Designing a minibinder against the oxidoreductase YwqN

A surface that mixes oily and charged side chains poses two chemical problems at once. A binder has to shield the nonpolar groups from water, while leaving the charged ones either solvated or suitably paired. Such a surface, formed by a helix, a strand and nearby loops, is the site considered here on YwqN, an NAD(P)H-dependent, FMN-containing oxidoreductase from Gammaproteobacteria.

Target sequence: MKIAVVLGTSKTDGSTRDLISQFVDQTQAKVFDLLDYKLSYYDSFHENRNDDFIPLIRMLNRYDHIVFASPVYWYAMSAQLKVFFDRLSDLLTIEKSLGRKLEGKEISVLATGYGQELPECFIEPFKLTADYMNLVFRGFGYLPVDEDEDLARVHAIAQWFSESICHESVD

Starting binder, a 63-residue minibinder: QEVLEEKAKKVVEEMKRFFKNMGKEPKNKEEFLNLLKKKLARSFLDHYLKKEGVTEEEFLKAV

Folding the sequences together gives this model.
Amino acid sequence: MKIAVVLGTSKTDGSTRDLISQFVDQTQAKVFDLLDYKLSYYDSFHENRNDDFIPLIRMLNRYDHIVFASPVYWYAMSAQLKVFFDRLSDLLTIEKSLGRKLEGKEISVLATGYGQELPECFIEPFKLTADYMNLVFRGFGYLPVDEDEDLARVHAIAQWFSESICHESVD
Amino acid sequence: QEVLEEKAKKVVEEMKRFFKNMGKEPKNKEEFLNLLKKKLARSFLDHYLKKEGVTEEEFLKAV
Repeated sequence: MKIAVVLGTSKTDGSTRDLISQFVDQTQAKVFDLLDYKLSYYDSFHENRNDDFIPLIRMLNRYDHIVFASPVYWYAMSAQLKVFFDRLSDLLTIEKSLGRKLEGKEISVLATGYGQELPECFIEPFKLTADYMNLVFRGFGYLPVDEDEDLARVHAIAQWFSESICHESVD
Repeated sequence: QEVLEEKAKKVVEEMKRFFKNMGKEPKNKEEFLNLLKKKLARSFLDHYLKKEGVTEEEFLKAV
């Protein structure tokens, strides 16, 4: 199974990046850091159609499973990831055939945050988007960040999550 | 005795939170104990038992 990570976070967010680093060490997933791509806000006239969004989607089509990685910011996905999600509307309008090629792919979510538990409202947009676009939502993992957190916890969560998405399809 | 009981309960809560945060929230004690049979759950449990100075026997009493 080929795994991609779409990483939507700020340059200085160490927690999400550390979690993803551990996940990559275990899965050899390819990371697509959204900060490396020229992605502008959704435009209903599609005047930004020649930025990096469409090429990024073509690259993601090479993968069987896409992990969306984001901190929890104000109960929701990061601004970086939200821009990517808004741009999915291009796949329903000007790039319909490219959007249909995503159908049947699996998605899951890795999140970090200061709360002890992931807010339910954080995950719902991912589930609903997956349903609408005919993607298979495989689940989520959440790393609560606190002052006493060490790398052993980060490693354990990354390892559990990687085995869950790799083995649950066989179960 | 009371301090150890509190620490054991803390480990139980950490494991419950770990499973919830992975979308695997057990519905009852039996499901919780079954999840603990997985190799990775055992590794994570062993880490917290060592950190809190709690034996597996004390942990199981708190479940």

Every structure and every effect on binding described here comes from computer prediction, and none has been measured. Each design makes one or more replacements in the binder and is compared with the reference, the best design up to that point. The first reference is the starting binder, which cannot be placed on the target with confidence.

Q: What does E58H do in the binder's fourth helix?

A: It is predicted to leave the stability of the complex about the same. The binder's placement is uncertain with either glutamate or histidine, so there are no contacts to interpret. The reference stays.

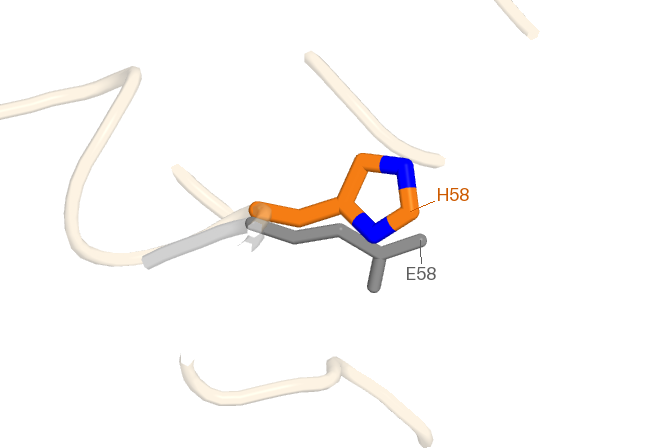
E58H with the old side chain in gray and the new in orange; target residues, blue in these close-ups, are too distant to appear here. Each close-up shows one of several predicted models, with close polar atoms joined by dashes; the text goes by what most predictions agree on, which may be fewer bonds.

Q: How does K9Q, in the first helix, compare?

A: No real change in stability is predicted. The replacement removes a positive charge, but the glutamine finds no lasting partner on the target. It is not kept.

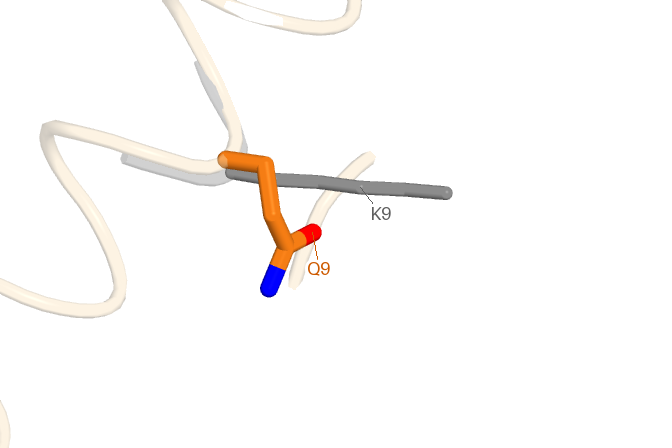
K9Q, with no target residue near enough to draw.

Q: What about M22F+K24F+E58Q?

A: This design is predicted to destabilize the complex and is dropped. It puts aromatic rings at the end of the first helix and in the following loop, and removes a charge from the fourth helix. Docking remains uncertain, so contacts cannot explain the loss.

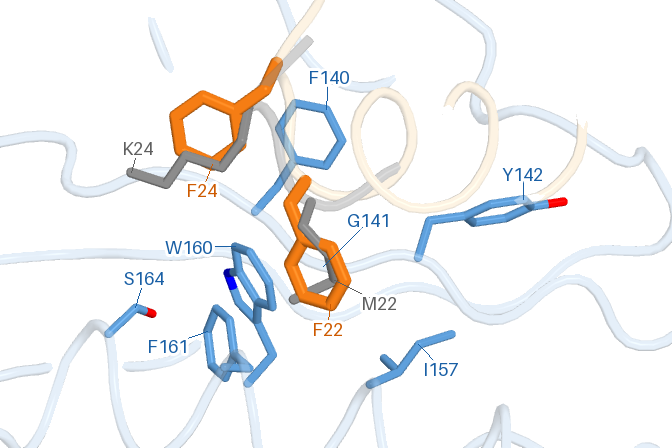
M22F and K24F near target residues Y142, I157, W160 and F161.

Q: What happens with F18V, in the first helix?

A: The complex is predicted to be about as stable as before, and F18 stays. The smaller valine makes no consistent contact with the target. Because the reference has no settled position either, the comparison says little about this residue.

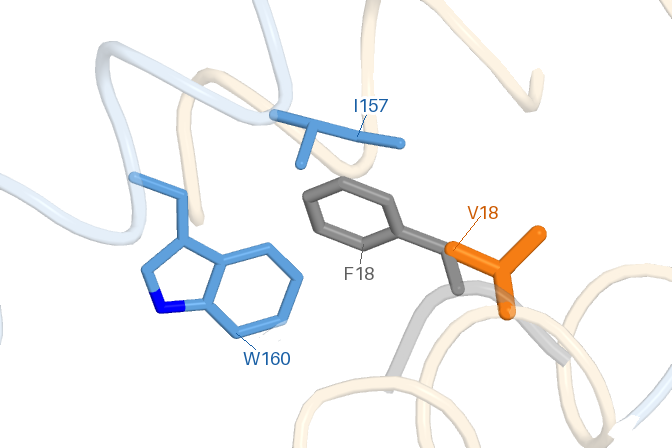
F18V beside target residues I157 and W160.

Q: And R17Y+F19M+K20Y, all in that same helix?

A: Together they are predicted to destabilize the complex. Two positive side chains become tyrosines and a ring becomes a flexible chain, but no reliable binding geometry emerges to show which change matters. The reference is unchanged.

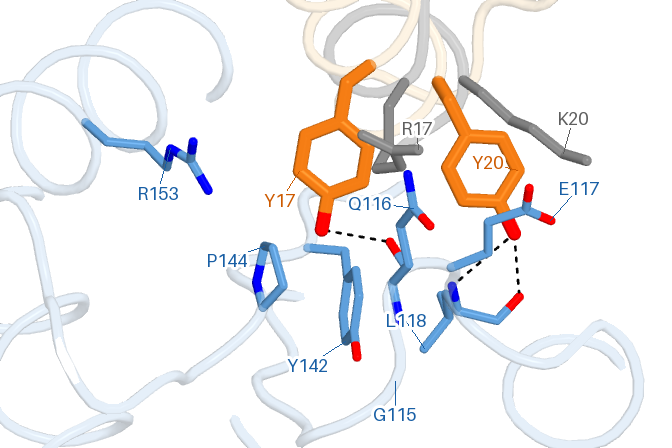
R17Y and K20Y near target residues Q116, E117, L118 and Y142.

Q: What comes of K38R+F44Y?

A: The pair is predicted to stabilize the complex and becomes the reference. The binder now has a defined position: R38, in the loop before the third helix, lies against target W160, while Y44, within that helix, rests on target R153 and A156. Arginine's flat charged group suits an aromatic neighbor, and tyrosine offers a ring with a polar tip beside a charged one. Either replacement, or both, could be responsible.

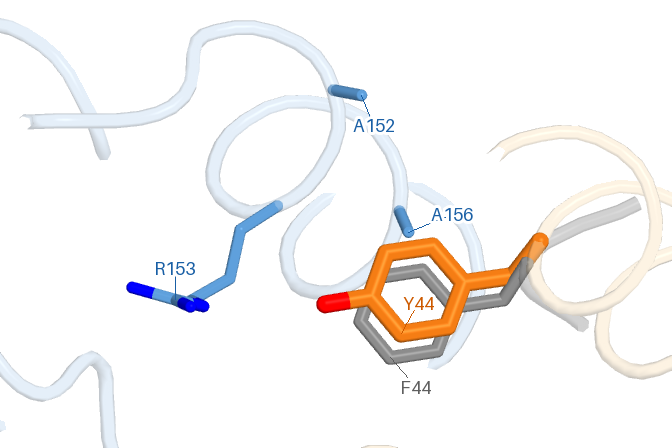
F44Y with target residues A152, R153 and A156.

Q: What is the effect of S43Q, in the third helix?

A: It is predicted to stabilize the complex and is carried forward. Neither serine nor glutamine holds a contact with the target here, although binder L40 now reaches target E163. Glutamine favors helices more than serine does, so the benefit may come indirectly from a steadier helix.

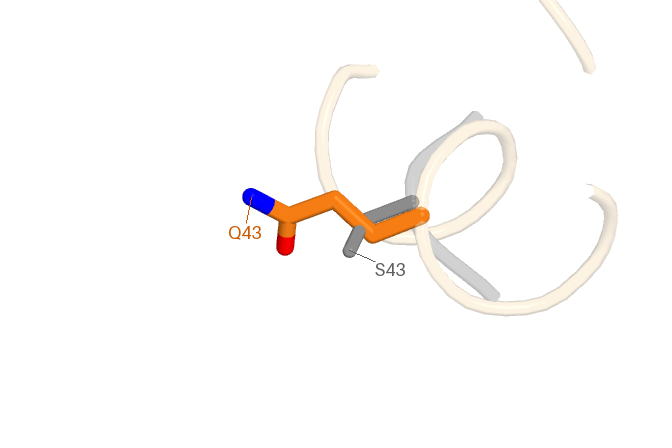
S43Q, with no target residue within drawing range.

Q: How does M22L fare at the end of the first helix?

A: The prediction is that it stabilizes the complex, so it joins the reference. Methionine touches target G141, I157, W160 and F161, and leucine keeps the hydrophobic partners while giving up G141. Elsewhere, binder Y44 gains target A152 and binder L40 loses target E163. A branched, less flexible side chain may fill this oily patch with a smaller cost in lost motion.

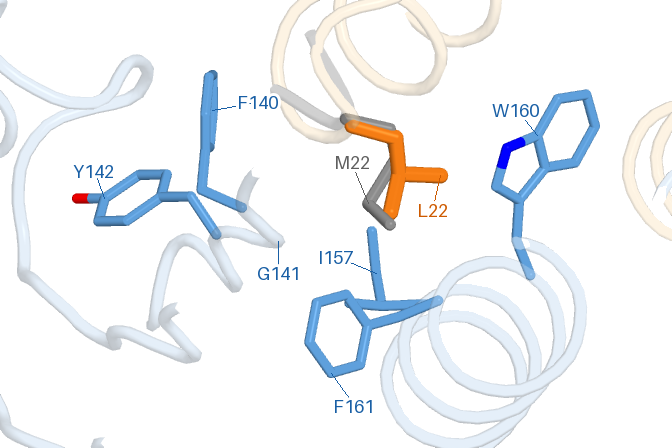
M22L among target residues G141, I157, W160 and F161.

Q: What does a similar exchange, L40M, do near the start of the third helix?

A: It is predicted to destabilize the complex strongly, and L40 is retained. Leucine lies across target A156, Q159 and W160, whereas methionine reaches only Q159. Losing the nonpolar partners probably explains the drop, and suggests that shape matters here as well as hydrophobicity.

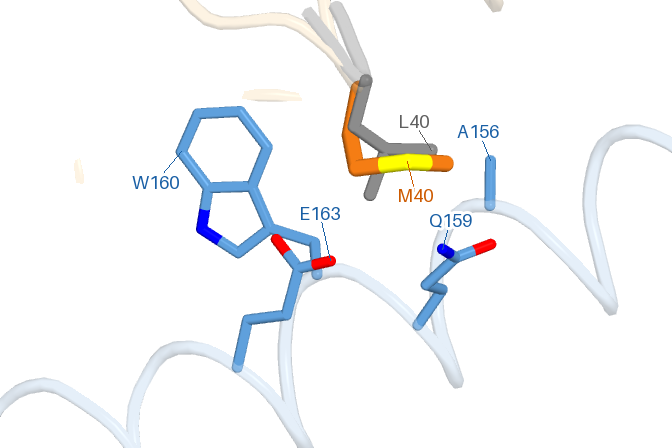
L40M facing target residues A156, Q159, W160 and E163.

Q: What follows from K24E+R38T+Y48K?

A: The three are predicted to destabilize the complex considerably and are set aside. E24 sits against target W160, which the lysine only grazes, and T38 still touches that ring. In the third helix, Y48's hydrogen bonds to target D150 and R153 give way to a salt bridge from K48 to D150. Threonine's short reach or the rearranged charges could be costly, but the effects cannot be separated. A new salt bridge evidently does not guarantee a better design.

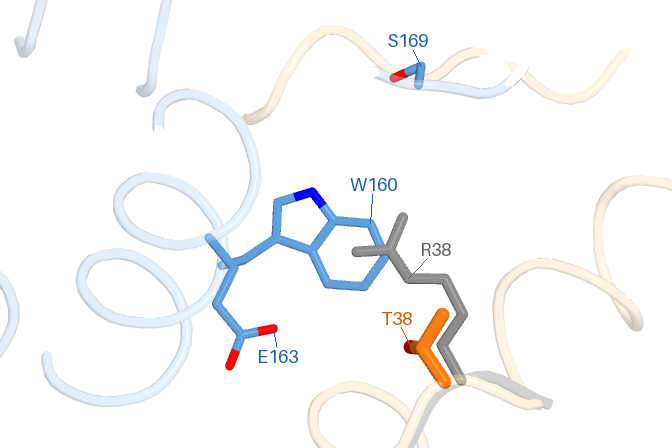
R38T near target residues W160, E163 and S169.

Q: What does Y44S do?

A: It is predicted to destabilize the complex severely, so the tyrosine stays. Y44 covers target A152, R153 and A156 and hydrogen bonds to R153. With serine, the binder can no longer be placed reliably at all. Serine keeps a hydroxyl but lacks the ring's surface and reach, which suggests that this side chain anchors the third helix to the target.

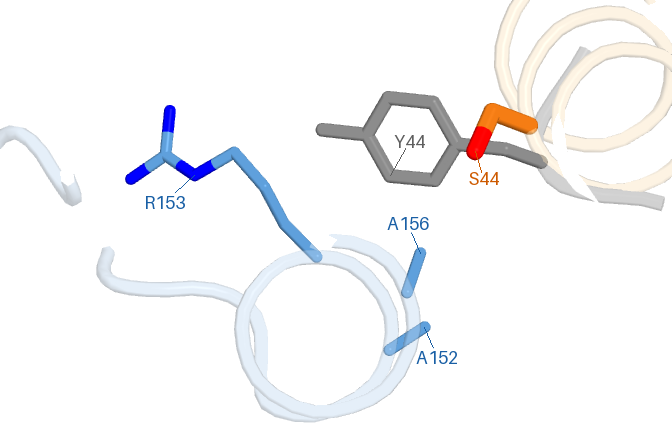
Y44S opposite target residues A152, R153 and A156.

Q: How does L40P turn out?

A: Proline is predicted to stabilize the complex and enters the reference. It keeps leucine's contacts with target Q159 and W160 and trades A156 for E163. Binder L35 now meets target W160 and binder R38 hydrogen bonds to target S164, while binder Y48 loses its hydrogen bonds to target D150 and R153, and binder K51 its salt bridge to D150. Proline is often well tolerated in a helix's first turn, and its rigid ring may hold this corner against W160 in a way that flexible methionine does not.

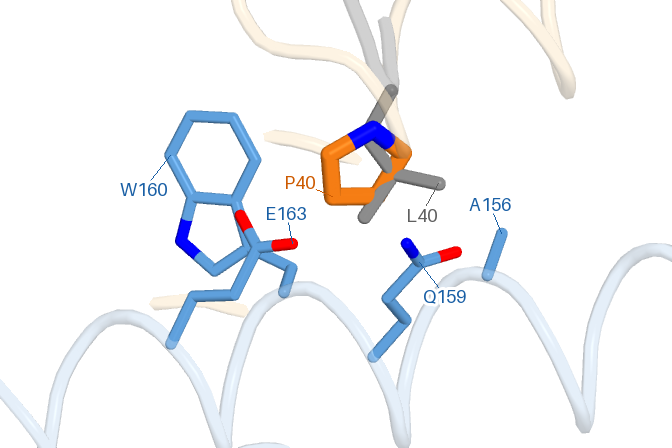
L40P with target residues A156, Q159, W160 and E163.

Q: What about N34R, in the second helix?

A: Its predicted effect on the complex is neutral. Neither asparagine nor the longer, charged arginine engages the target in a sustained way, and N34 remains.

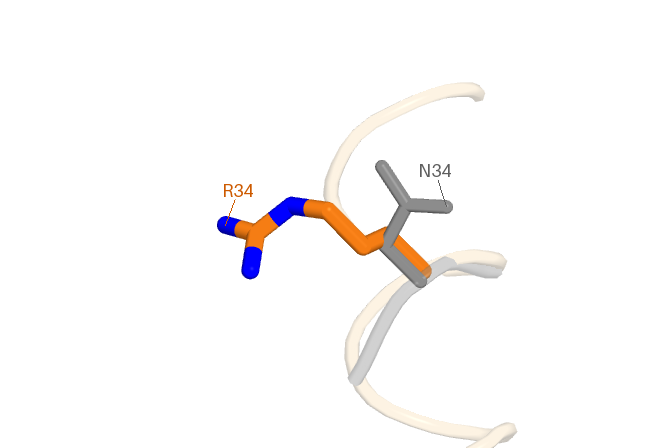
N34R, with no target residue close enough to show.

Q: And E2S, near the binder's N-terminus?

A: Predicted stability hardly moves, and the reference stands. The position is out of regular contact with the target both before and after the negative charge is removed.

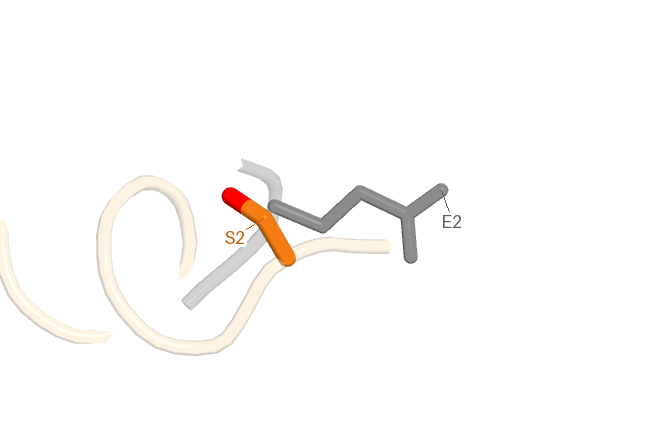
E2S, with no target residue nearby to draw.

Q: What is the result of F18W+F19I+L35F?

A: This combination is predicted to destabilize the complex sharply and is discarded. W18 touches target A156, I157 and W160 just as phenylalanine does, and F35 keeps leucine's contact with W160, but I19 no longer reaches that ring. Binder K24 also loses target W160, and binder R38 its hydrogen bond to target S164. The larger rings may crowd the space around W160, or the missing F19 ring may be the problem.

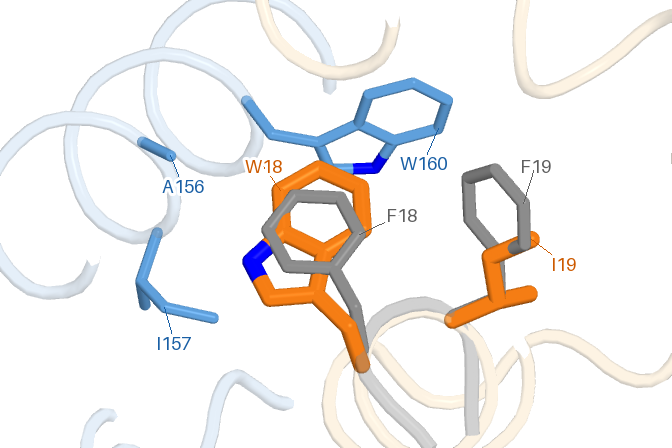
F18W and F19I near target residues A156, I157 and W160.

Q: How does F19M+L22A compare?

A: The two are predicted to destabilize the complex by a wide margin, and neither is kept. M19 only brushes target W160, against which F19 sits firmly. A22 still touches W160 but offers much less surface than leucine. Thinner hydrophobic cover on the tryptophan is a likely cause, though the share of each replacement is unknown.

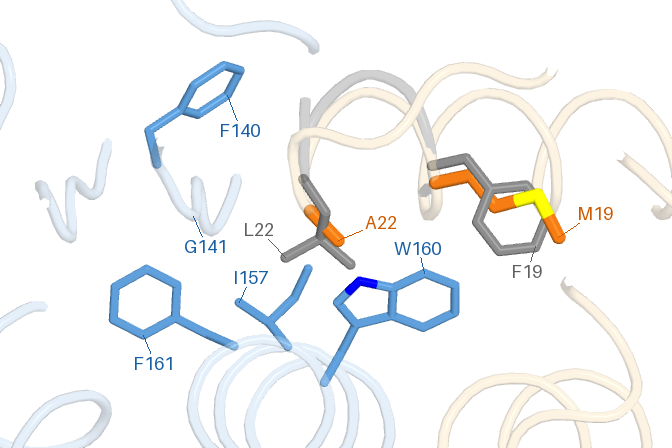
L22A and F19M near target residues I157, W160 and F161.

Q: What does F18V do in the present reference?

A: Here it is predicted to destabilize the complex strongly, so F18 stays. Phenylalanine spans target A156, I157 and W160, while valine just skims I157. Binder R38 loses its hydrogen bond to target S164, and new contacts from binder L22 to target F161 and from binder K51 to target D150 do not compensate. The same replacement is neutral in the starting binder, probably because that design has no settled interface to lose.

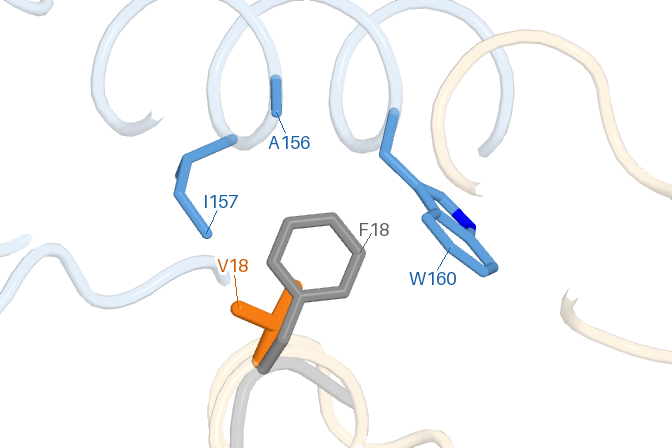
F18V against target residues A156, I157 and W160.

Q: What happens with F18L+K24L+Y44R?

A: This design is predicted to destabilize the complex greatly and is not adopted. Like valine, L18 makes only glancing contact with target I157, while L24 keeps the contact with target W160. R44 retains tyrosine's neighbors and forms a salt bridge with target D150, but it replaces a hydrogen bond to target R153 with positive charge next to positive charge. Binder E14 also loses its salt bridge to R153, and binder H47 its contact with target A152. Poor filling at position 18 and repulsion at position 44 may both contribute.

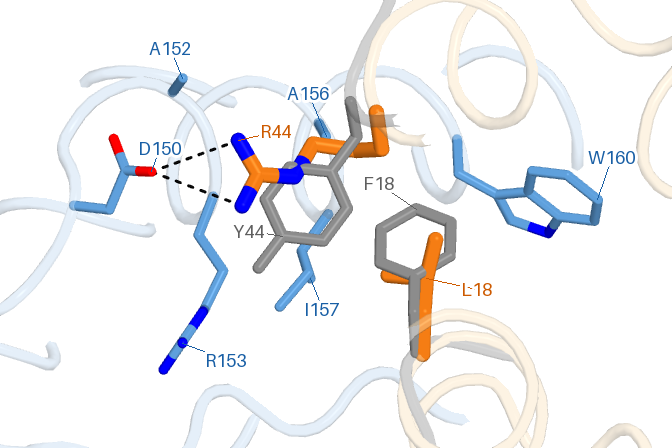
Y44R and F18L with target residues D150, R153, A156, I157 and W160.

Q: What is the effect of K24A+E31H+Y48L?

A: The set is predicted to stabilize the complex and becomes the reference. A24 touches target W160 as lysine does, without the long charged chain. Position 31, in the second helix, and position 48 have no persistent target partner before or after. Binder H47 gains contact with target D150, while binder R38 loses its hydrogen bond to target S164. These shifts do not clearly explain the gain, and no single replacement can be credited.

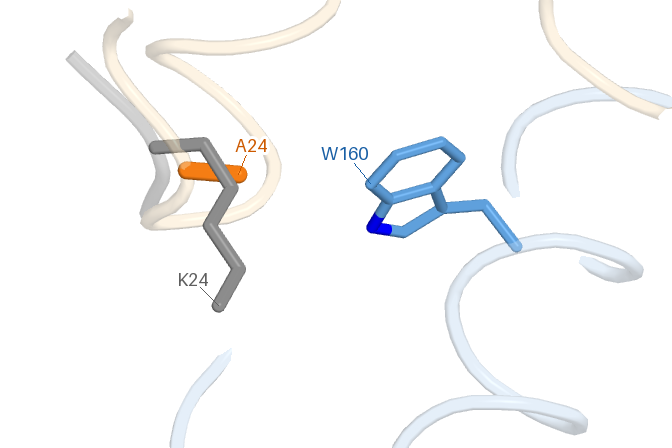
K24A beside target residue W160.

That design is the best overall. It carries M22L+K24A+E31H+K38R+L40P+S43Q+F44Y+Y48L, has a confidently modelled interface, and is predicted to form a far more stable complex than the starting binder.

Final binder: QEVLEEKAKKVVEEMKRFFKNLGAEPKNKEHFLNLLKRKPARQYLDHLLKKEGVTEEEFLKAV

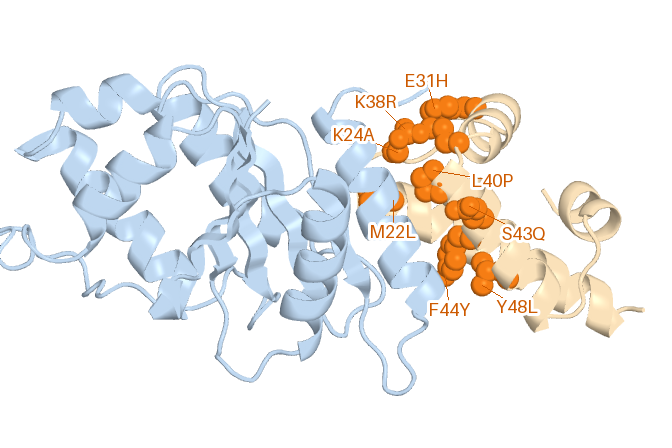
The whole final complex, with the target in pale blue, the binder in pale orange and the side chains that differ from the start as orange spheres.

The predictions favor, above all, a binder that closely surrounds target W160 and covers neighboring A156 and I157. In the final model, binder F18, F19, L22, A24, L35, R38, P40 and A41 all touch that tryptophan. Single replacements support phenylalanine at 18, leucine at 22 and proline at 40. Binder position 44 favors a large, uncharged side chain, here tyrosine, lying over target A152, R153 and A156. The case for F19, A24, L35 and R38 is weaker, since they are changed only in combinations.

Around this core, the model places complementary polar groups. Binder E14 pairs with target R153, K20 with target E117, R38 with target E163 and K51 with target D150. Binder H47 also hydrogen bonds to D150, and binder N21 to the backbones of target Q116 and Y142. None of these is tested alone.

The predictions argue against shrinking binder position 18 or 44 and against methionine at 40. Less certainly, they disfavor giving up the ring at 19, adding bulk at 18 and 35, and placing positive charge beside target R153. Replacements at binder positions that do not engage the target, such as 2 and 34, mostly change little, although glutamine at 43 shows that such a position can still help the predicted complex.